# Reading a nanobody interface on an ABM domain-containing protein

The nanobody in this post covers a patch of helix and strand on an ABM domain-containing protein from Pseudomonadota. The surface mixes greasy methionines with polar and charged side chains.

The target sequence: MKEVTLIGLLTASLFSITAQAEVIEIATFKLNDGVTVEEFTPLDKAVEMQHVSQQPGFISREAAHGDNGEWLVVVHWETIEDAEASMNSFMTAEAAKEFMSHLDANTMSMKRYSK

The starting nanobody: QVQLQESGGGLVQPGSSLRLSCAASGFTFDDYYMHWVRQAPGKGPEWVSIINPDGGGWNYATSVKGRFSISRDNPSKTLYLQMNSLRPEDSAVYYCARTNPRAMEWTMNAEHFDYRGQGTQVTVSS

Backbone model:
Amino acid sequence: MKEVTLIGLLTASLFSITAQAEVIEIATFKLNDGVTVEEFTPLDKAVEMQHVSQQPGFISREAAHGDNGEWLVVVHWETIEDAEASMNSFMTAEAAKEFMSHLDANTMSMKRYSK
Amino acid sequence: QVQLQESGGGLVQPGSSLRLSCAASGFTFDDYYMHWVRQAPGKGPEWVSIINPDGGGWNYATSVKGRFSISRDNPSKTLYLQMNSLRPEDSAVYYCARTNPRAMEWTMNAEHFDYRGQGTQVTVSS
């Protein structure tokens, strides 16, 4: 009776999980002349509730306002790809139309930081 | 090398239409936000319009909403601006520019855009 050596066919498959650092996204802009904090606050909340908080990889969002019509938004994303995807689809969202129409787009800037 | 080449400008009367083109090469056009910007003599650059990488979302400066239409054709790597109901105040050199949505810093401030072309002159005279 010949011995049959069973060669193990279990190969360790190396799945490359792309390590993605959490991203902090900080946006600033000025409101258009004559737009008040009271007027803009519900528009800011609408884009959060209807779009940003629904996006894949969303962790948290904060908004604040400064002097002279300045507005600050801070968003935490699981990955930079999640932040990018949210930004790309934001321009198709209905709530974004009212939001964008009340700010001076030429003053909008954004910085991303990796944790 | 990254290239952007604008064309389609000209001298026209008020109320006319023009279609501008921006031919892109040397980069993955489909990954970038594209913009139209215009600059009149003695003025800083004025942002006109933006379109997202897949062409599904866009926006306009208030001064051109309803008259101008931005579009892109990713297979041909070409950006367009259809300008209708042209007015003398639309007279400017028009440039296209790109911004990278994956960049760690991103802005809508047209002074900081990546311009590579000579622009195309649009002149609307009464």

All structures and binding effects here are a prediction model's presumably reasonable guesses, not measurements. Residues are numbered sequentially along each chain, without an antibody numbering scheme. Every substitution is in the binder, and each mutant is compared with the reference, the best design so far.

## CDR3 and the helix-facing loops

What happens to binding with A to Y at position 103? Prediction: it gets weaker.

Either residue at this CDR3 position hydrogen-bonds to target R112 through its backbone. The ring adds no contact, and binder Y33 stops resting against target N88. The start remains the reference.

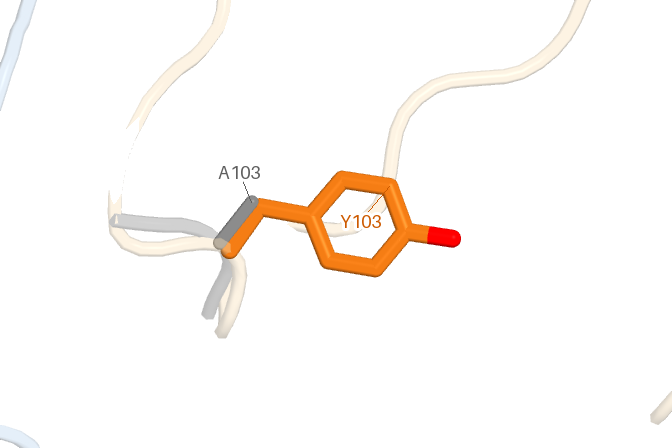
A to Y at position 103, with no target residue near enough to draw; close-ups show old side chains in gray, new ones in orange and target residues in blue. Dashes in these pictures mark polar contacts in a single prediction; a bond that most other predictions lack is treated as absent in the text.

Does the nanobody hold on more tightly with Y to F at position 33, N to I at 52 and W to E at 58? Prediction: seemingly yes.

In CDR1, F33 gives up tyrosine's hydrogen bonds to the target backbone but still lies against target M87 and N88. In CDR2, I52 takes over from binder residues 33 and 50 in packing against target M91, while position 58 has no steady contact before or after. No single substitution can take the credit, and all three enter the new reference.

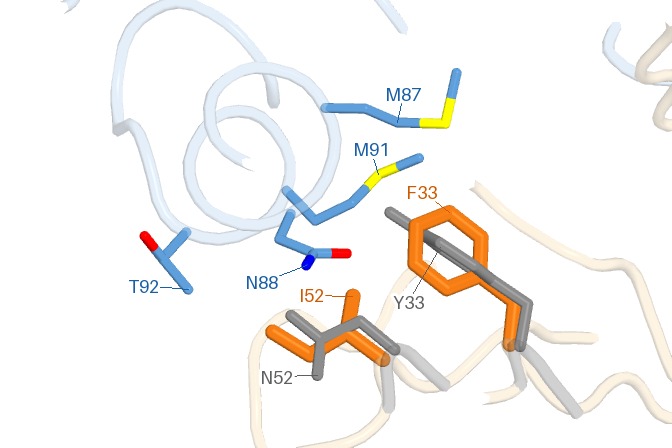
Y to F at position 33 and N to I at 52, with target M87, N88, M91 and T92.

True or false: binding stays about the same with R to E at position 102, M to Y at 104, E to Q at 105 and W to R at 106? Prediction: false; it is far worse.

The mutant finds no convincing placement. In the reference, binder R102 and E105 form salt bridges with target E84 and K111, while binder M104 and W106 lie along the target strand. Reversing a charge beside E84 and putting arginine among methionines are both plausible culprits.

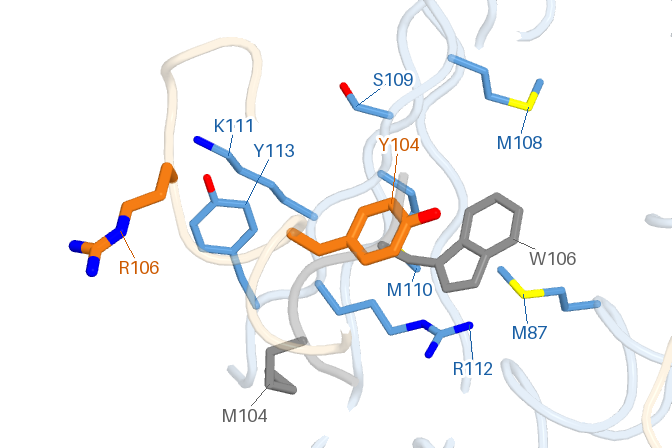
M to Y at position 104 and W to R at 106, overlaid on the reference pose near target M87, M110, R112 and Y113.

## CDR2 beside target N88 and T92

What does G to L at position 57 do to binding? Prediction: it gets much weaker.

Glycine only grazes target M91 and T92. Leucine presses against T92, but framework W47 loses its backbone hydrogen bond to target N106. The loop may need glycine's small size or backbone freedom.

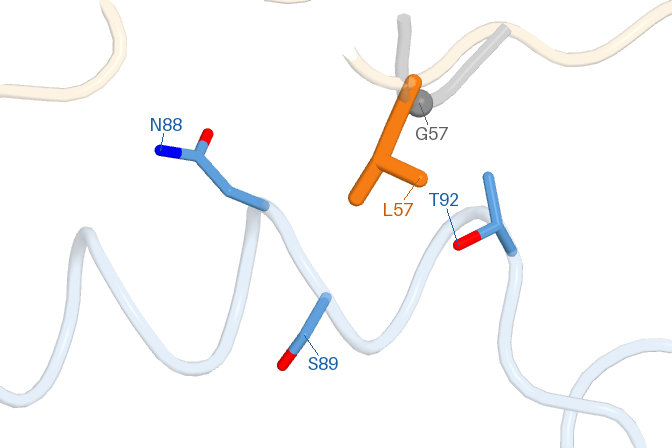
G to L at position 57 near target N88, S89 and T92, with the old binder overlaid on the new pose.

Does I to N at position 52 tighten the grip? Prediction: it seems so.

Restoring the starting asparagine trades packing against target M91 for a hydrogen bond to the backbone of target N88. Binder I50 returns to M91, and binder P101 meets N88. The backbone bond to target N106 passes from binder W47 to A110. A small polar residue apparently fits better here, and this mutant becomes the reference.

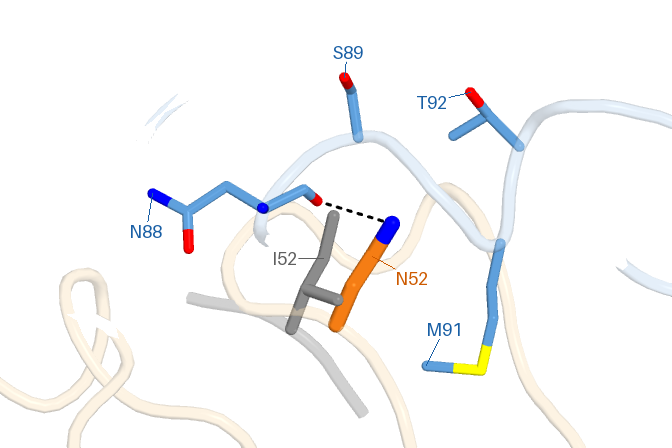
I to N at position 52, with target N88, S89, M91 and T92.

## The target strand and nearby methionines

True or false: a mutant with N to H at position 52, W to F at 106 and M to V at 108 matches the reference? Prediction: false; it binds far worse.

No reliable pose emerges. In the reference, binder W106 nestles against target M87, M108 and M110, and the binder's own M108 reaches target M100, A105 and M108. Smaller side chains may underfill this hydrophobic patch, though histidine could also disrupt the bond to target N88.

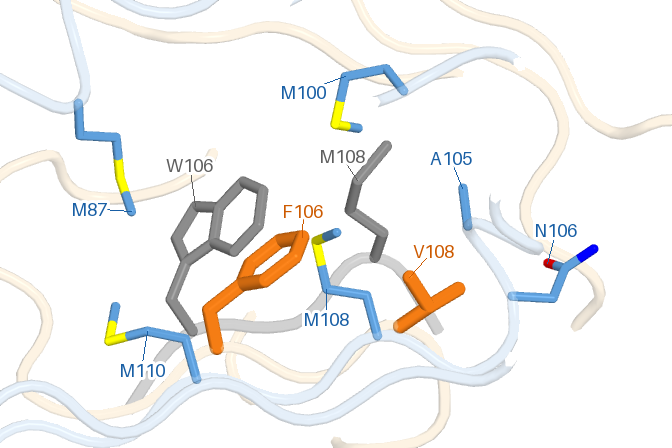
W to F at position 106 and M to V at 108, with target M87, M100, M108 and M110.

How does binding respond to G to M at position 57, M to R at 104 and W to M at 106? Prediction: it weakens sharply.

The backbone bonds to the strand survive, and binder M57 reaches target S89 and T92. However, binder R104 swaps packing against target R112 and Y113 for a hydrogen bond to S114, and binder M106 misses target M108. Backbone pairing alone seems insufficient.

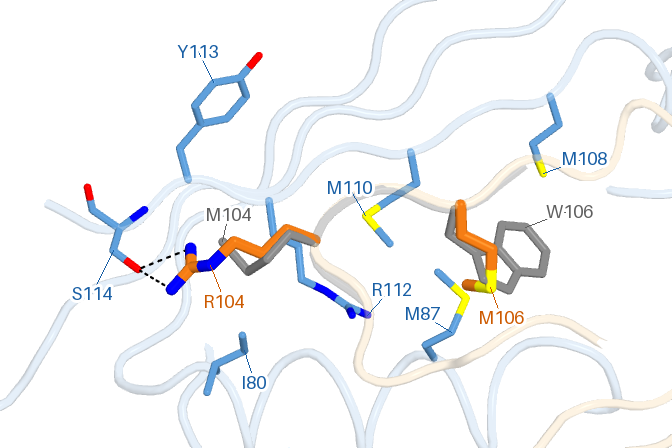
M to R at position 104 and W to M at 106, with target M87, M110, R112, Y113 and S114.

Is the hold firmer with T to I at position 107? Prediction: seemingly not; it loosens greatly.

Both side chains touch target S109, but only threonine has a hydroxyl to bond with the backbone of target M108. That bond may steady the loop, since binder W106 also loses target M108 and binder A110 loses its bond to target N106.

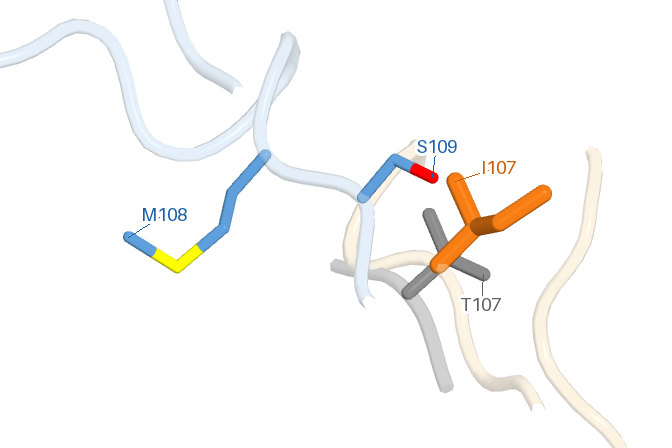
T to I at position 107, with target M108 and S109.

True or false: F to Y at position 33, G to D at 56, E to H at 58 and W to M at 106 leave binding roughly unchanged? Prediction: false; it is much worse.

This mutant cannot be placed with confidence. In the reference, positions 56 and 58 only brush the target, whereas F33 and W106 sit against its methionines. Losing the tryptophan is a reasonable suspect, but its effect is not isolated.

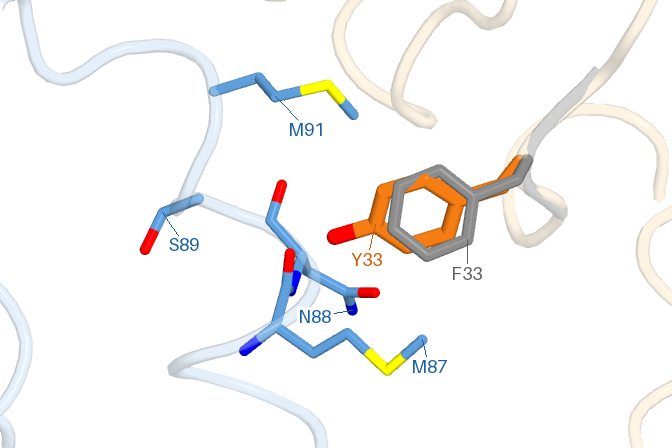
F to Y at position 33, overlaid on the reference pose beside target M87, N88 and M91.

What happens if we go with M to F at position 108? Prediction: binding gets far weaker.

Phenylalanine keeps the backbone bond to target M108 but no longer reaches target M100. Binder P53, P101 and W106 lose some packing too. A rigid ring probably cannot follow the surface as flexible methionine does.

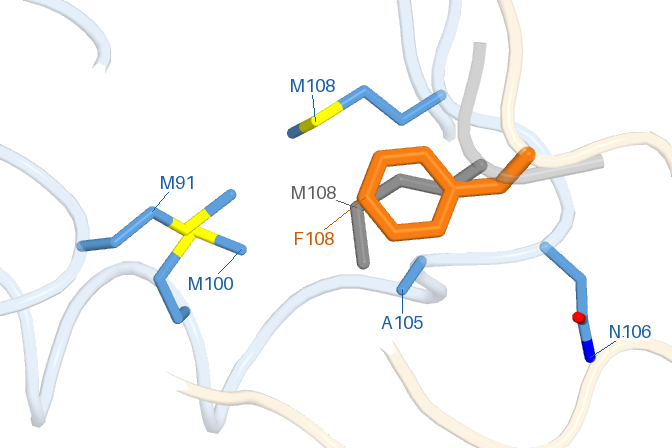
M to F at binder position 108, with target M91, M100, A105 and M108.

## Around target M91

Does G to E at position 57 give a tighter hold? Prediction: apparently not; it is much looser.

Glutamate gains a hydrogen bond to target T92, but the nanobody shifts. Binder F33 moves from target M87 to S89, and binder P53 and P101 leave target N88. As with leucine, a side chain here seems to cost more than its new contact returns.

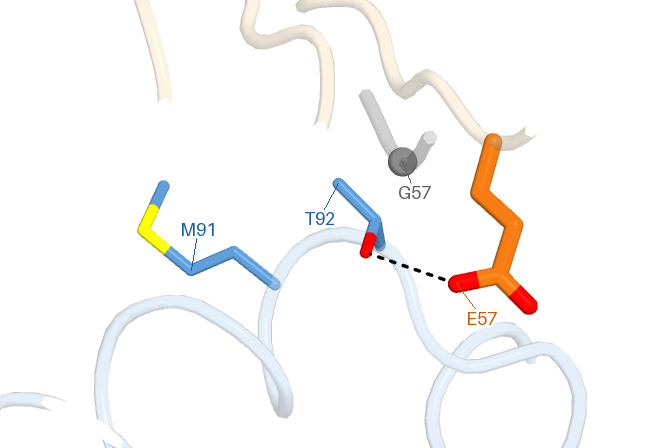
G to E at position 57, with target M91 and T92.

True or false: F to M at position 33 makes little difference? Prediction: false; the mutant binds far worse.

Phenylalanine spans target M87 and M91, whereas methionine touches only M87, and binder I50 loses M91 as well. The broad ring may help organize this hydrophobic cluster.

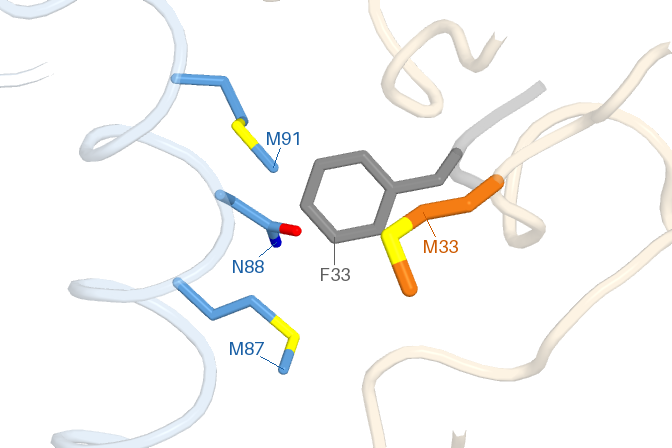
F to M at position 33, with target M87, N88 and M91.

## Around target E84, N88 and R112

What follows from N to H at position 52, P to R at 101, R to K at 102 and M to V at 104? Prediction: binding falls steeply.

There is no trustworthy pose to inspect. The original residues engage target N88, E84, R112 and Y113, so the damage could lie on the helix, the strand or both.

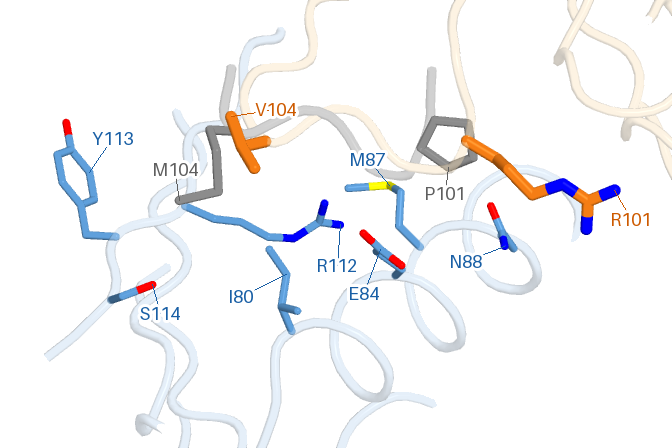
M to V at position 104 and P to R at 101, with target E84, N88, R112 and Y113.

Does M to D at position 104 strengthen the grip? Prediction: seemingly not; it loosens.

Aspartate preserves the backbone pairing with target R112 but loses the packing against R112 and Y113. Binder W106 also stops packing against target M110. A short, charged side chain appears to be a poor replacement for methionine's long nonpolar one, even beside an arginine.

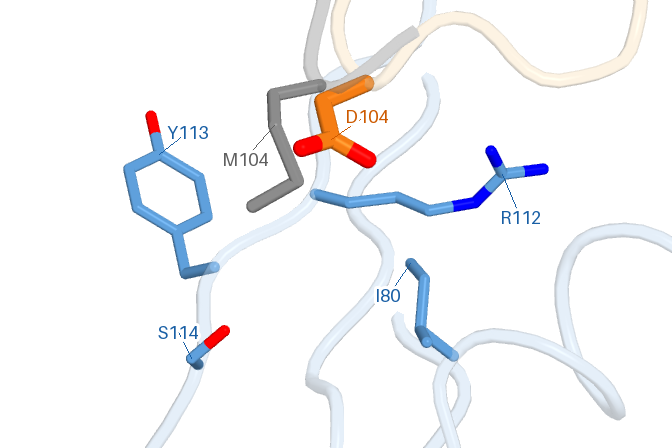
M to D at position 104, with target I80, R112, Y113 and S114.

True or false: binding holds level with F to Y at position 33, P to N at 101, A to S at 103 and E to D at 105? Prediction: false; it is far worse.

Binder Y33 and N101 gain hydrogen bonds to target N88, and binder D105 still touches target K111. Yet binder S103 lacks the backbone bond to target R112, and binder residues 33 and 50 leave target M91. The new polar contacts seemingly fail to compensate.

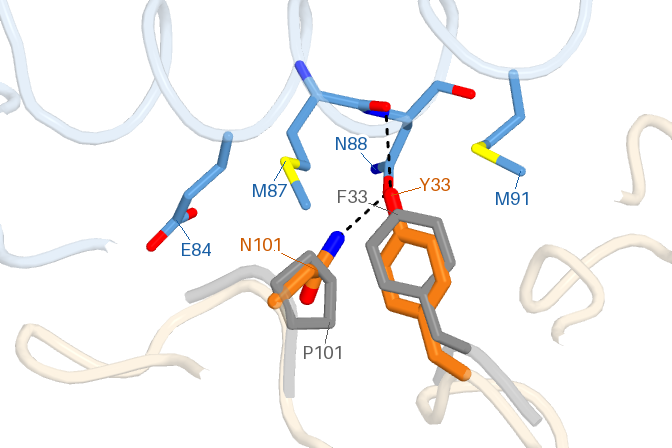
P to N at position 101 and F to Y at 33, with target E84, M87, N88 and M91.

Where does binding go with A to W at position 103, M to E at 104 and N to Y at 109? Prediction: it gets much weaker.

Binder W103 adds no contact, and E104 loses packing against target R112 and Y113, echoing aspartate. Binder Y109 settles against target N106 and T107, but binder A110 loses its bond to N106. The blame may be shared.

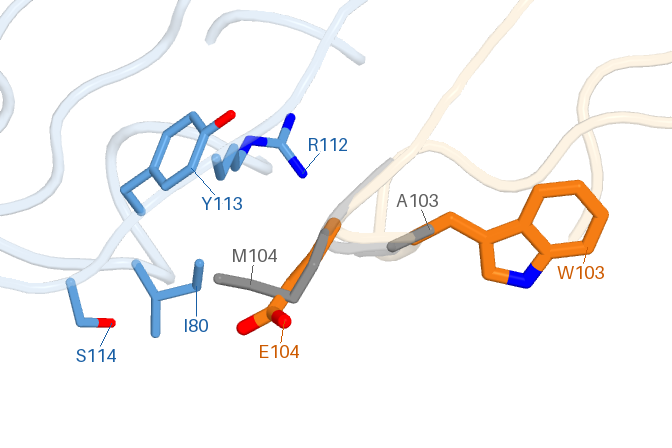
M to E at position 104 and A to W at 103, with target I80, R112, Y113 and S114.

Is the grip tighter with P to L at position 53, E to T at 58, E to N at 105 and A to P at 110? Prediction: seemingly yes.

Unlike proline, L53 has a backbone NH, which may explain its new hydrogen bond to target N88. Binder P110 packs against target N106 in place of a hydrogen bond, while binder T58 and N105 only skim the surface. Their separate effects are unknown, and all four are carried forward.

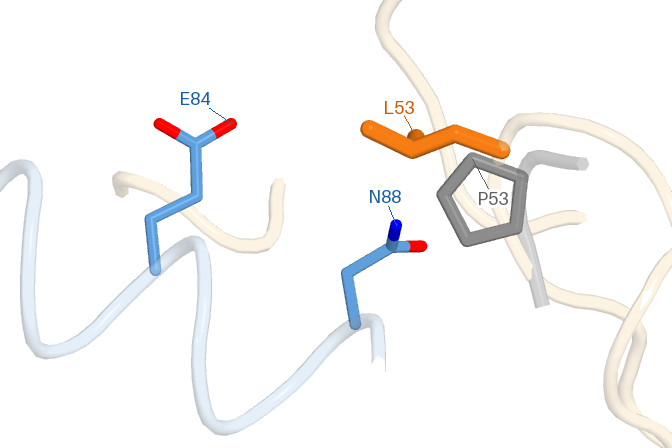
P to L at position 53, with target E84 and N88.

## The whole interface

That last mutant is the best of the series, predicted to bind far better than the start. It differs from the start by carrying F33, L53, T58, N105 and P110.

Its sequence: QVQLQESGGGLVQPGSSLRLSCAASGFTFDDYFMHWVRQAPGKGPEWVSIINLDGGGTNYATSVKGRFSISRDNPSKTLYLQMNSLRPEDSAVYYCARTNPRAMNWTMNPEHFDYRGQGTQVTVSS

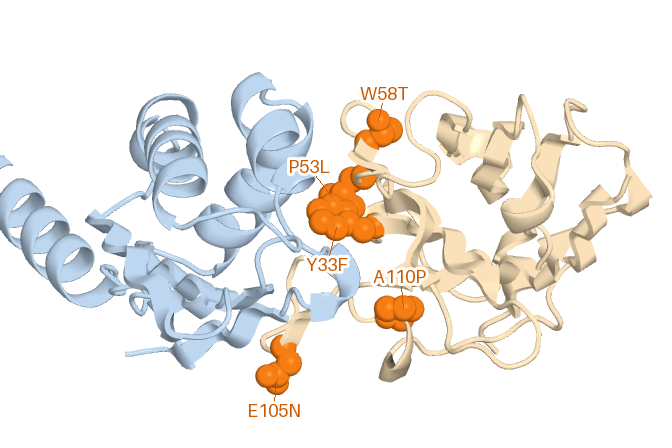
The final complex, with the target in pale blue, the binder in pale orange and side chains that differ from the start as orange spheres.

Along the strand, the predictions favor a CDR3 whose residues 104, 106 and 108 pair backbone to backbone with target R112, M110 and M108. They prefer long, flexible methionine at binder positions 104 and 108, and threonine's hydroxyl at 107. Bulky W106 among the target's methionines and positive R102 beside target E81 and E84 also look worth keeping, although neither is changed alone.

On the helical side, the predictions favor an aromatic F33 against target M87 and M91, supported by the binder's hydrophobic I50. They also favor polar N52 bonding to the backbone of target N88, and glycine at binder position 57.

They argue against large side chains at binder positions 57 and 103, acidic ones at 104 and a rigid ring at 108. In these models, an extra hydrogen bond rarely makes up for disturbed hydrophobic packing.